The site on this ACT domain-containing protein from Pseudonocardiaceae posed a mixed chemical problem: aliphatic side chains lay beside acidic ones and a strand whose backbone was available for hydrogen bonding. A nanobody was varied against it, each trial starting from the best design so far, the parent sequence. All structures and effects on binding were inferred by computation, not observed experimentally.

Target sequence: MSITAFQVPAPRSSMLVRRRIATYFVGGVEQIPGLLEALGCLVHDLSVDVRDGVRESTMTCAVLIDAAEVEPLLNRLRDLTSVVSAELV

Starting nanobody sequence: QVQLVESGGGLVQAGGSLRLSCAASERISDFVAVGWFRQAPGKEREFVAAILFSGLLIDYADSVKGRFTISRDNNKNTISLQMNSLKPEDTAVYYCAASSSFRLSDYNEPFSHWGQGTQVTVSS

Predicted structure:
């Protein structure tokens, strides 16, 4: 079994969009579960590159989410102490 | 300079068990992925088992599911592979591997640190 998707409950919507998000964070592997929890939705194409102690680490993924929830999602990520930035890519 | 050193290989009869261990020079909790690969003579290296994302996911190759168990001990800084119900086709050099980056469904590319390997031979 491979983890190509990580599911959490999601609200129903009439305007779902697919977006790729890059999250740049400081710290190590221990930050990843919290980042996934803050996303709060099903993620695909998850890729992680940890550079703890040298430069910021990167998590990229794809989500299918209500268009109106895109900016609130980015702001939830940006509000985490470890996150330097989060952006659409 | 990450160093990974495997131990516990040897000769065992079919149906037997072995436990491999891998000692790391860096904290294993600092890696996104740690795992085991194996290479039989004349074959490509193949994935065996991995612990991903600080233990959030543990994955196994289909050929070893139910027989092998990967584990880690953060205090001893080791990764282990318990191998039960061994078969002659499990004969291979087993390598410990670790990486600070990982992409799902790409076990062949992301591991950047490798041990020297330990031989496991299963006689019929």

Residues were numbered sequentially along each chain, without an antibody scheme. In the starting model, Ser100, Phe102 and Leu104 of the binder's CDR3 loop formed backbone hydrogen bonds with target Val50, Val48 and Leu46, respectively. Binder Val32 in CDR1, with Phe53, Ser54 and Leu56 in CDR2, lay against nonpolar target residues.

## Trial 1: positions 53 and 54

In terms of predicted binding, Phe53→Gly with Ser54→His was a step backward from the parent sequence. Phe53 had rested against target Ile32, Leu46 and Val48, and Ser54 against target Val29. The variant could not be placed reliably; losing the aromatic ring, enlarging its neighbour, or both may have been responsible.

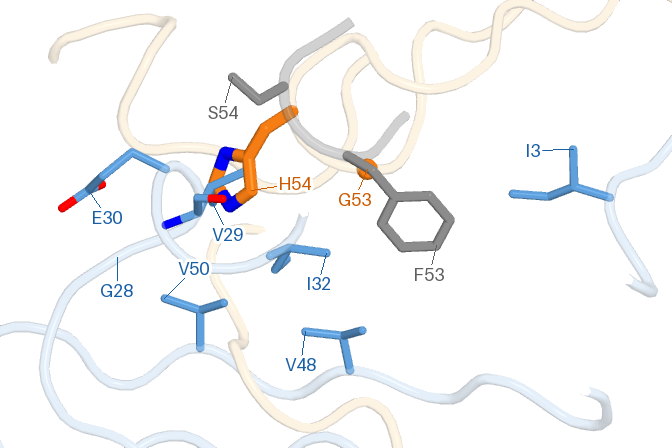
Phe53→Gly and Ser54→His, overlaid on the parent pose near target Val29, Ile32 and Val48, with old side chains gray, new ones orange and target residues blue. The close-ups each come from a single predicted structure, whose polar contacts are dashed; the description keeps to bonds found in a majority of the models.

## Trial 2: position 103

When Arg103→Lys was introduced, the modelled complex was about as tight as before, and the parent sequence was retained. In CDR3, arginine had grazed target Leu46 and Ser47, whereas lysine settled against Ser47. Both are long and positively charged, which may explain the similar result.

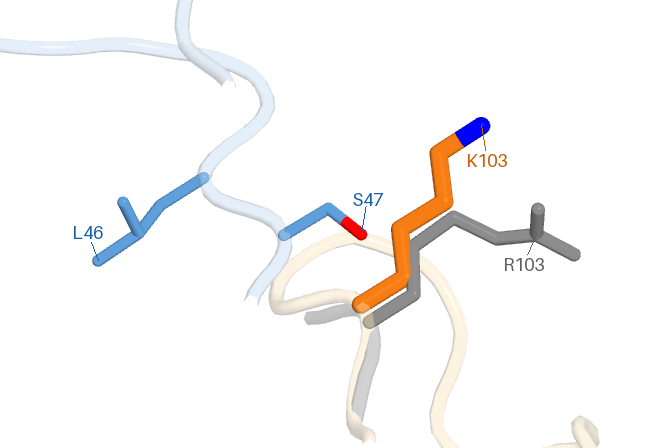
Arg103→Lys beside target Leu46 and Ser47.

## Trial 3: positions 53 and 56

When Phe53→Leu and Leu56→Gly were introduced into the parent sequence, predicted binding was weakened. Phe53 had covered target Ile32, Leu46 and Val48, while Leu56 had reached target Phe6 and Leu36. No dependable arrangement emerged for the variant. Both substitutions removed nonpolar surface from CDR2, a plausible cost that could not be apportioned between them.

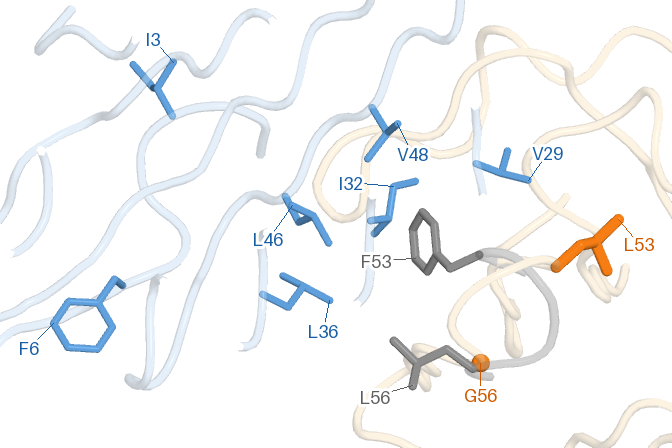
Phe53→Leu and Leu56→Gly near target Phe6, Ile32, Leu36, Leu46 and Val48.

## Trial 4: position 54

The computed outcome of Ser54→Gly for engagement of the target was an improvement, and it was carried forward. Serine had lain against target Val29, which glycine only brushed, but binder Ser29 in CDR1 gained a backbone hydrogen bond with that valine. Removing the side chain may have let the two backbones approach.

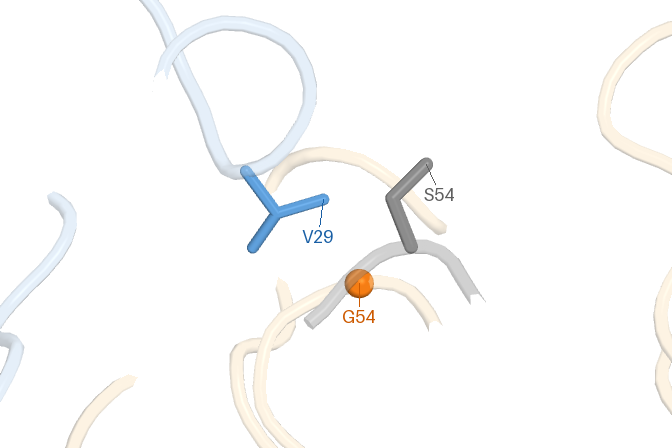
Ser54→Gly beside target Val29.

## Trial 5: positions 53 and 100

Incorporating Phe53→Val and Ser100→Pro was predicted to reduce affinity sharply. Phe53 had contacted target Leu46 and Val48, and Ser100 had bonded to the backbone of target Val50; the variant's contacts were uncertain. Valine has less reach than phenylalanine, and proline restricts the backbone and lacks an amide hydrogen, so either could have been costly.

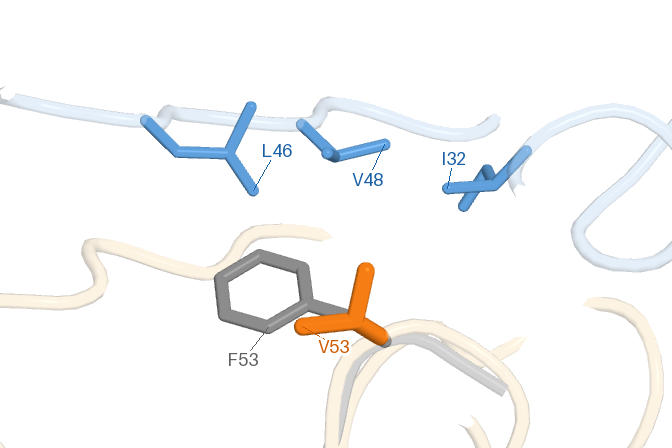
Phe53→Val near target Ile32, Leu46 and Val48.

## Trial 6: positions 54 and 100

For modelled binding, Gly54→Tyr with Ser100→Val was a long step backward. Gly54 had lightly touched target Val29, Ser100 had paired with target Val50, and the variant found no reliable placement. Tyrosine may have crowded the interface, or the branched valine may have disturbed the backbone pairing.

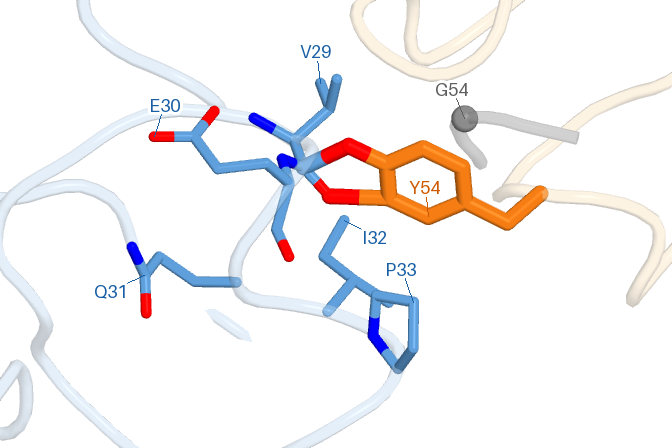
Gly54→Tyr near target Val29, Glu30, Gln31, Ile32 and Pro33.

## Trial 7: position 103

With Arg103→Tyr, the predicted complex was far weaker. In the current parent sequence, arginine lay against target Ser47, but the tyrosine's contacts could not be established. A rigid ring may have fitted poorly between two backbone-bonded binder residues, where flexible arginine and lysine had been tolerated.

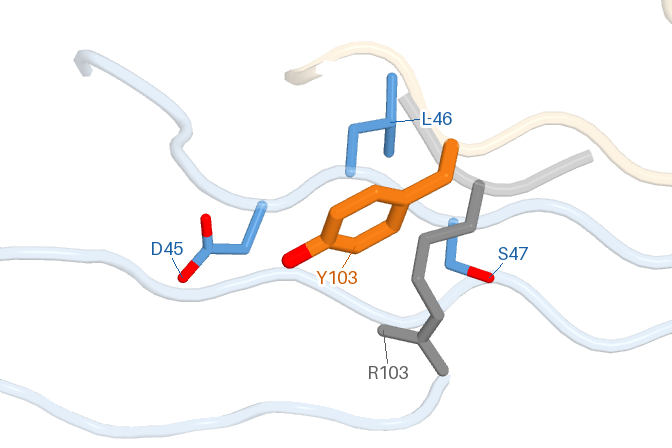
Arg103→Tyr near target Asp45, Leu46 and Ser47.

## Trial 8: positions 30 and 54

Introducing Asp30→Ser and Gly54→Ser into the parent sequence weakened computed binding. Asp30 in CDR1 had sat near the like charge of target Asp52, and Gly54 had skimmed target Val29. The variant's pose was uncertain. Reversing the earlier gain at position 54 may have outweighed any relief of charge repulsion.

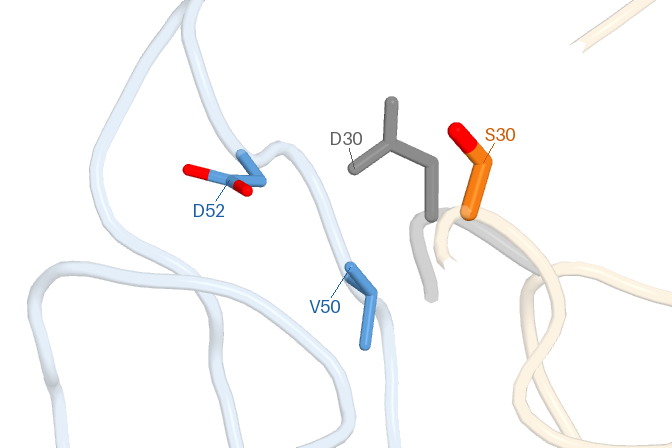
Asp30→Ser near target Val50 and Asp52.

## Trial 9: positions 30 and 34

The predicted outcome of Asp30→Lys with Val34→Thr was better engagement of the target, and both CDR1 substitutions entered the parent sequence. Lysine replaced the negative charge near target Asp52 and made glancing contact with that residue and target Val50. Binder Phe53 also gained contact with target Ser47, while position 34 had no persistent target contact before or after. Relief of repulsion was a plausible explanation, although neither substitution was tested alone.

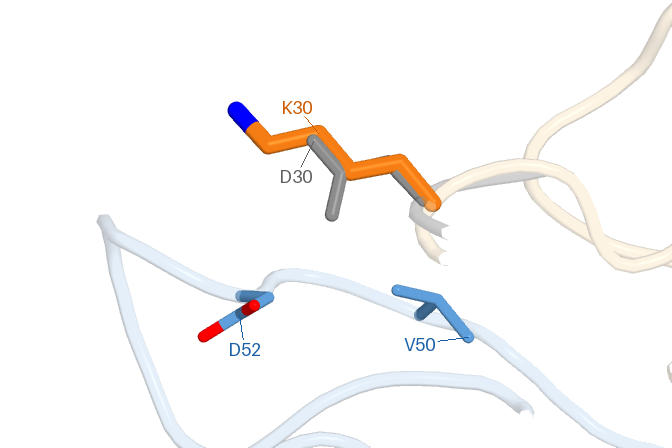
Asp30→Lys near target Val50 and Asp52.

## Trial 10: position 53

Incorporating Phe53→Ile greatly reduced the expected affinity. The ring had spanned target Leu46, Ser47 and Val48, and without it the binder could not be positioned with confidence. Since isoleucine is also hydrophobic, this single substitution suggested that the ring's size or flat shape mattered.

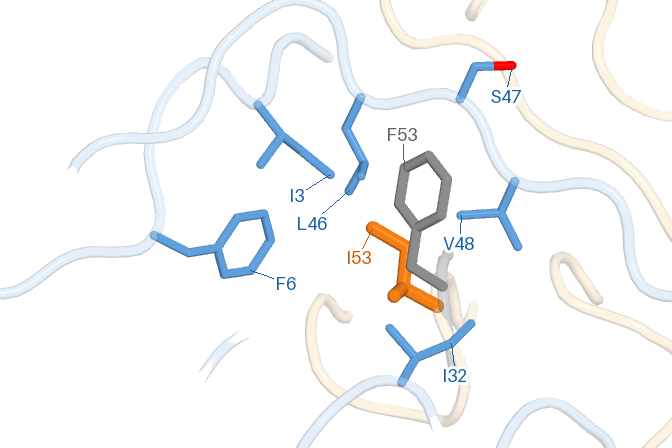
Phe53→Ile near target Ile32, Leu46, Ser47 and Val48.

## Trial 11: position 32

In terms of predicted binding, Val32→Gln was a major setback. This CDR1 valine had nestled among target Val29, Val48 and Val50, and the variant yielded no trustworthy pose. A longer, polar side chain probably suited this cluster poorly, since burying an amide without hydrogen-bond partners is costly.

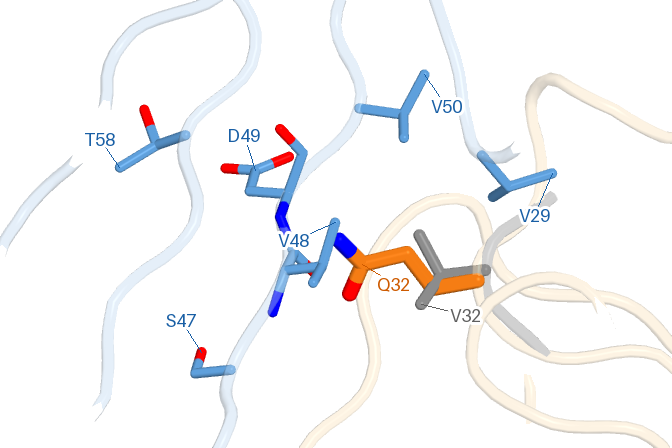
Val32→Gln, overlaid on the parent pose near target Val29, Val48 and Val50.

## Trial 12: positions 30 and 31

When Lys30→Arg and Phe31→Val were introduced, the modelled complex was much weaker. In CDR1, Lys30 had only brushed target Val50 and Asp52, and Phe31 target Val29; the new contacts were unresolved. With the charge conserved, such light contacts did not explain the loss, though Phe31 may have supported the loop's shape.

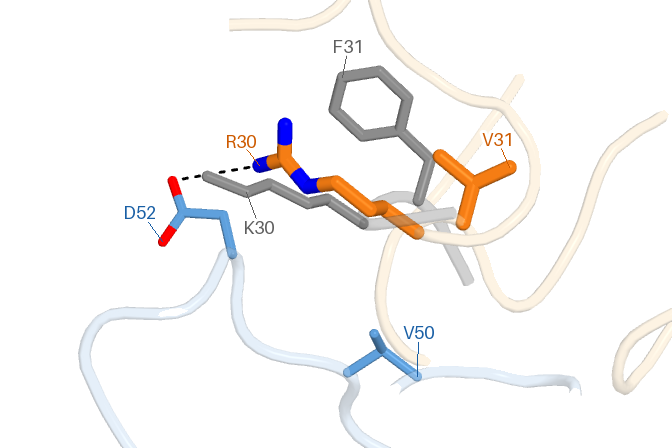
Lys30→Arg and Phe31→Val with target Val50 and Asp52.

## Trial 13: position 103

When Arg103→Ser was introduced into the parent sequence, predicted binding improved, and the substitution was kept. Serine preserved the contact with target Ser47, while binder Phe53 exchanged its contact with that residue for one with target Ile32. Given the lysine and tyrosine results, a small side chain may have let the loops settle more comfortably.

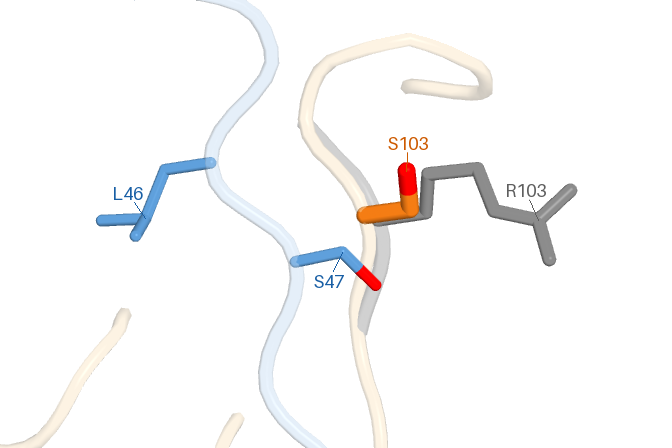
Arg103→Ser beside target Leu46 and Ser47.

## Trial 14: position 102

The outcome of Phe102→Gly for computed engagement was a large loss. The backbone hydrogen bond with target Val48 persisted, so the contacts offered no explanation. The ring may have braced CDR3, which glycine would leave more flexible.

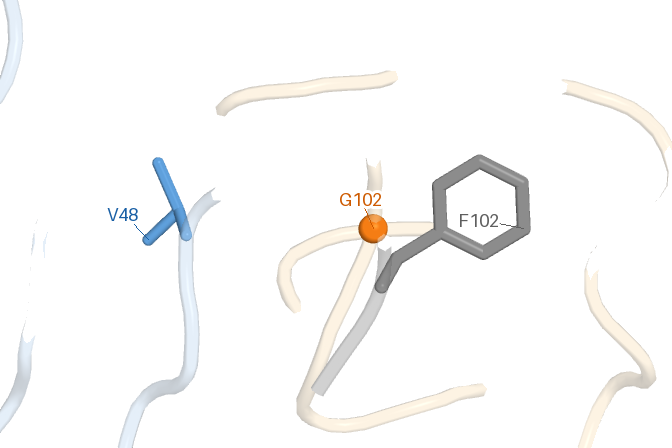
Phe102→Gly beside target Val48.

## Trial 15: positions 30 and 102

Incorporating Lys30→Leu and Phe102→Trp was predicted to lower affinity greatly. Leucine pressed against target Asp52, which lysine had only grazed, while tryptophan kept the backbone bond with target Val48 and added contact with target Leu46. The binder shifted: its Leu56 traded target Leu36 for Pro33, its Asn74 gained a hydrogen bond to target Glu30, and its Phe53 lost target Val48. A nonpolar group beside a carboxylate, or displacement by the larger ring, may have outweighed the added contacts.

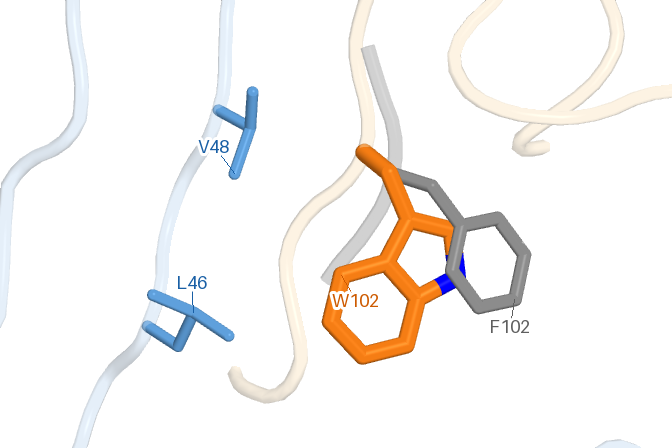
Phe102→Trp near target Leu46 and Val48, with the parent binder overlaid on the new pose.

## Trial 16: position 56

For predicted binding, Leu56→Phe was a step backward from the parent sequence. Both side chains rested on target Leu36, so the contacts did not account for the difference. The aliphatic residue may simply have fitted this part of the CDR2 interface better.

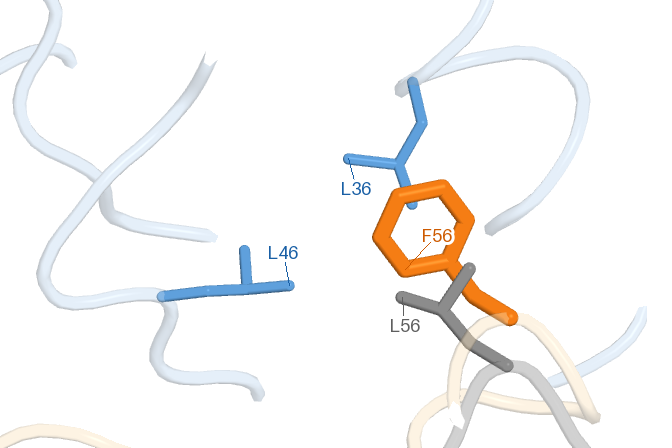
Leu56→Phe near target Leu36 and Leu46.

## The resulting design

The best design came from trial 13 and carried Asp30→Lys, Val34→Thr, Ser54→Gly and Arg103→Ser. Its predicted binding was far better than that of the starting nanobody, although the interface was modelled with only moderate confidence.

Final sequence: QVQLVESGGGLVQAGGSLRLSCAASERISKFVATGWFRQAPGKEREFVAAILFGGLLIDYADSVKGRFTISRDNNKNTISLQMNSLKPEDTAVYYCAASSSFSLSDYNEPFSHWGQGTQVTVSS

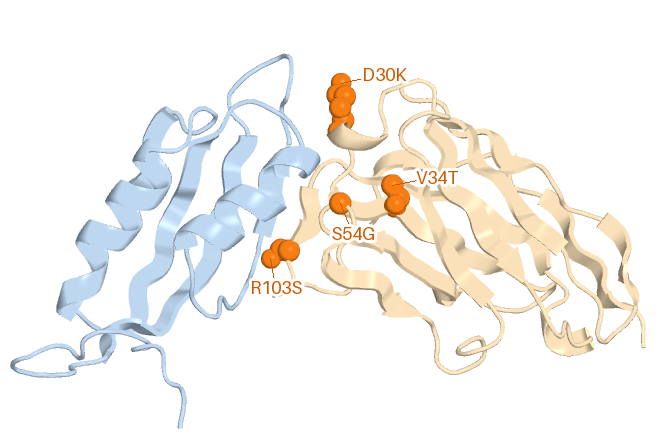
The final complex, with the target pale blue, the binder pale orange and side chains that differ from the start as orange spheres.

The predictions favored a binder whose backbone at positions 100, 102 and 104 paired with target Val50, Val48 and Leu46, with serines at 101 and 103 against target Asp49 and Ser47. Alongside this pairing, they favored closely fitted nonpolar side chains: Val32 among the target's valines, Phe53 across target Ile32, Leu46 and Val48, and Leu56 on target Leu36. Glycine was preferred at binder position 54 and phenylalanine at 102. Lysine at 30, near target Asp52, was favored, though only tested together with Thr34.

On the binder, the predictions argued against glutamine at 32, isoleucine at 53, phenylalanine at 56, glycine at 102 and tyrosine at 103. Less certainly, because the substitutions came in pairs, they also discouraged other nonaromatic residues at 53, bulky residues at 54, and proline or valine at 100.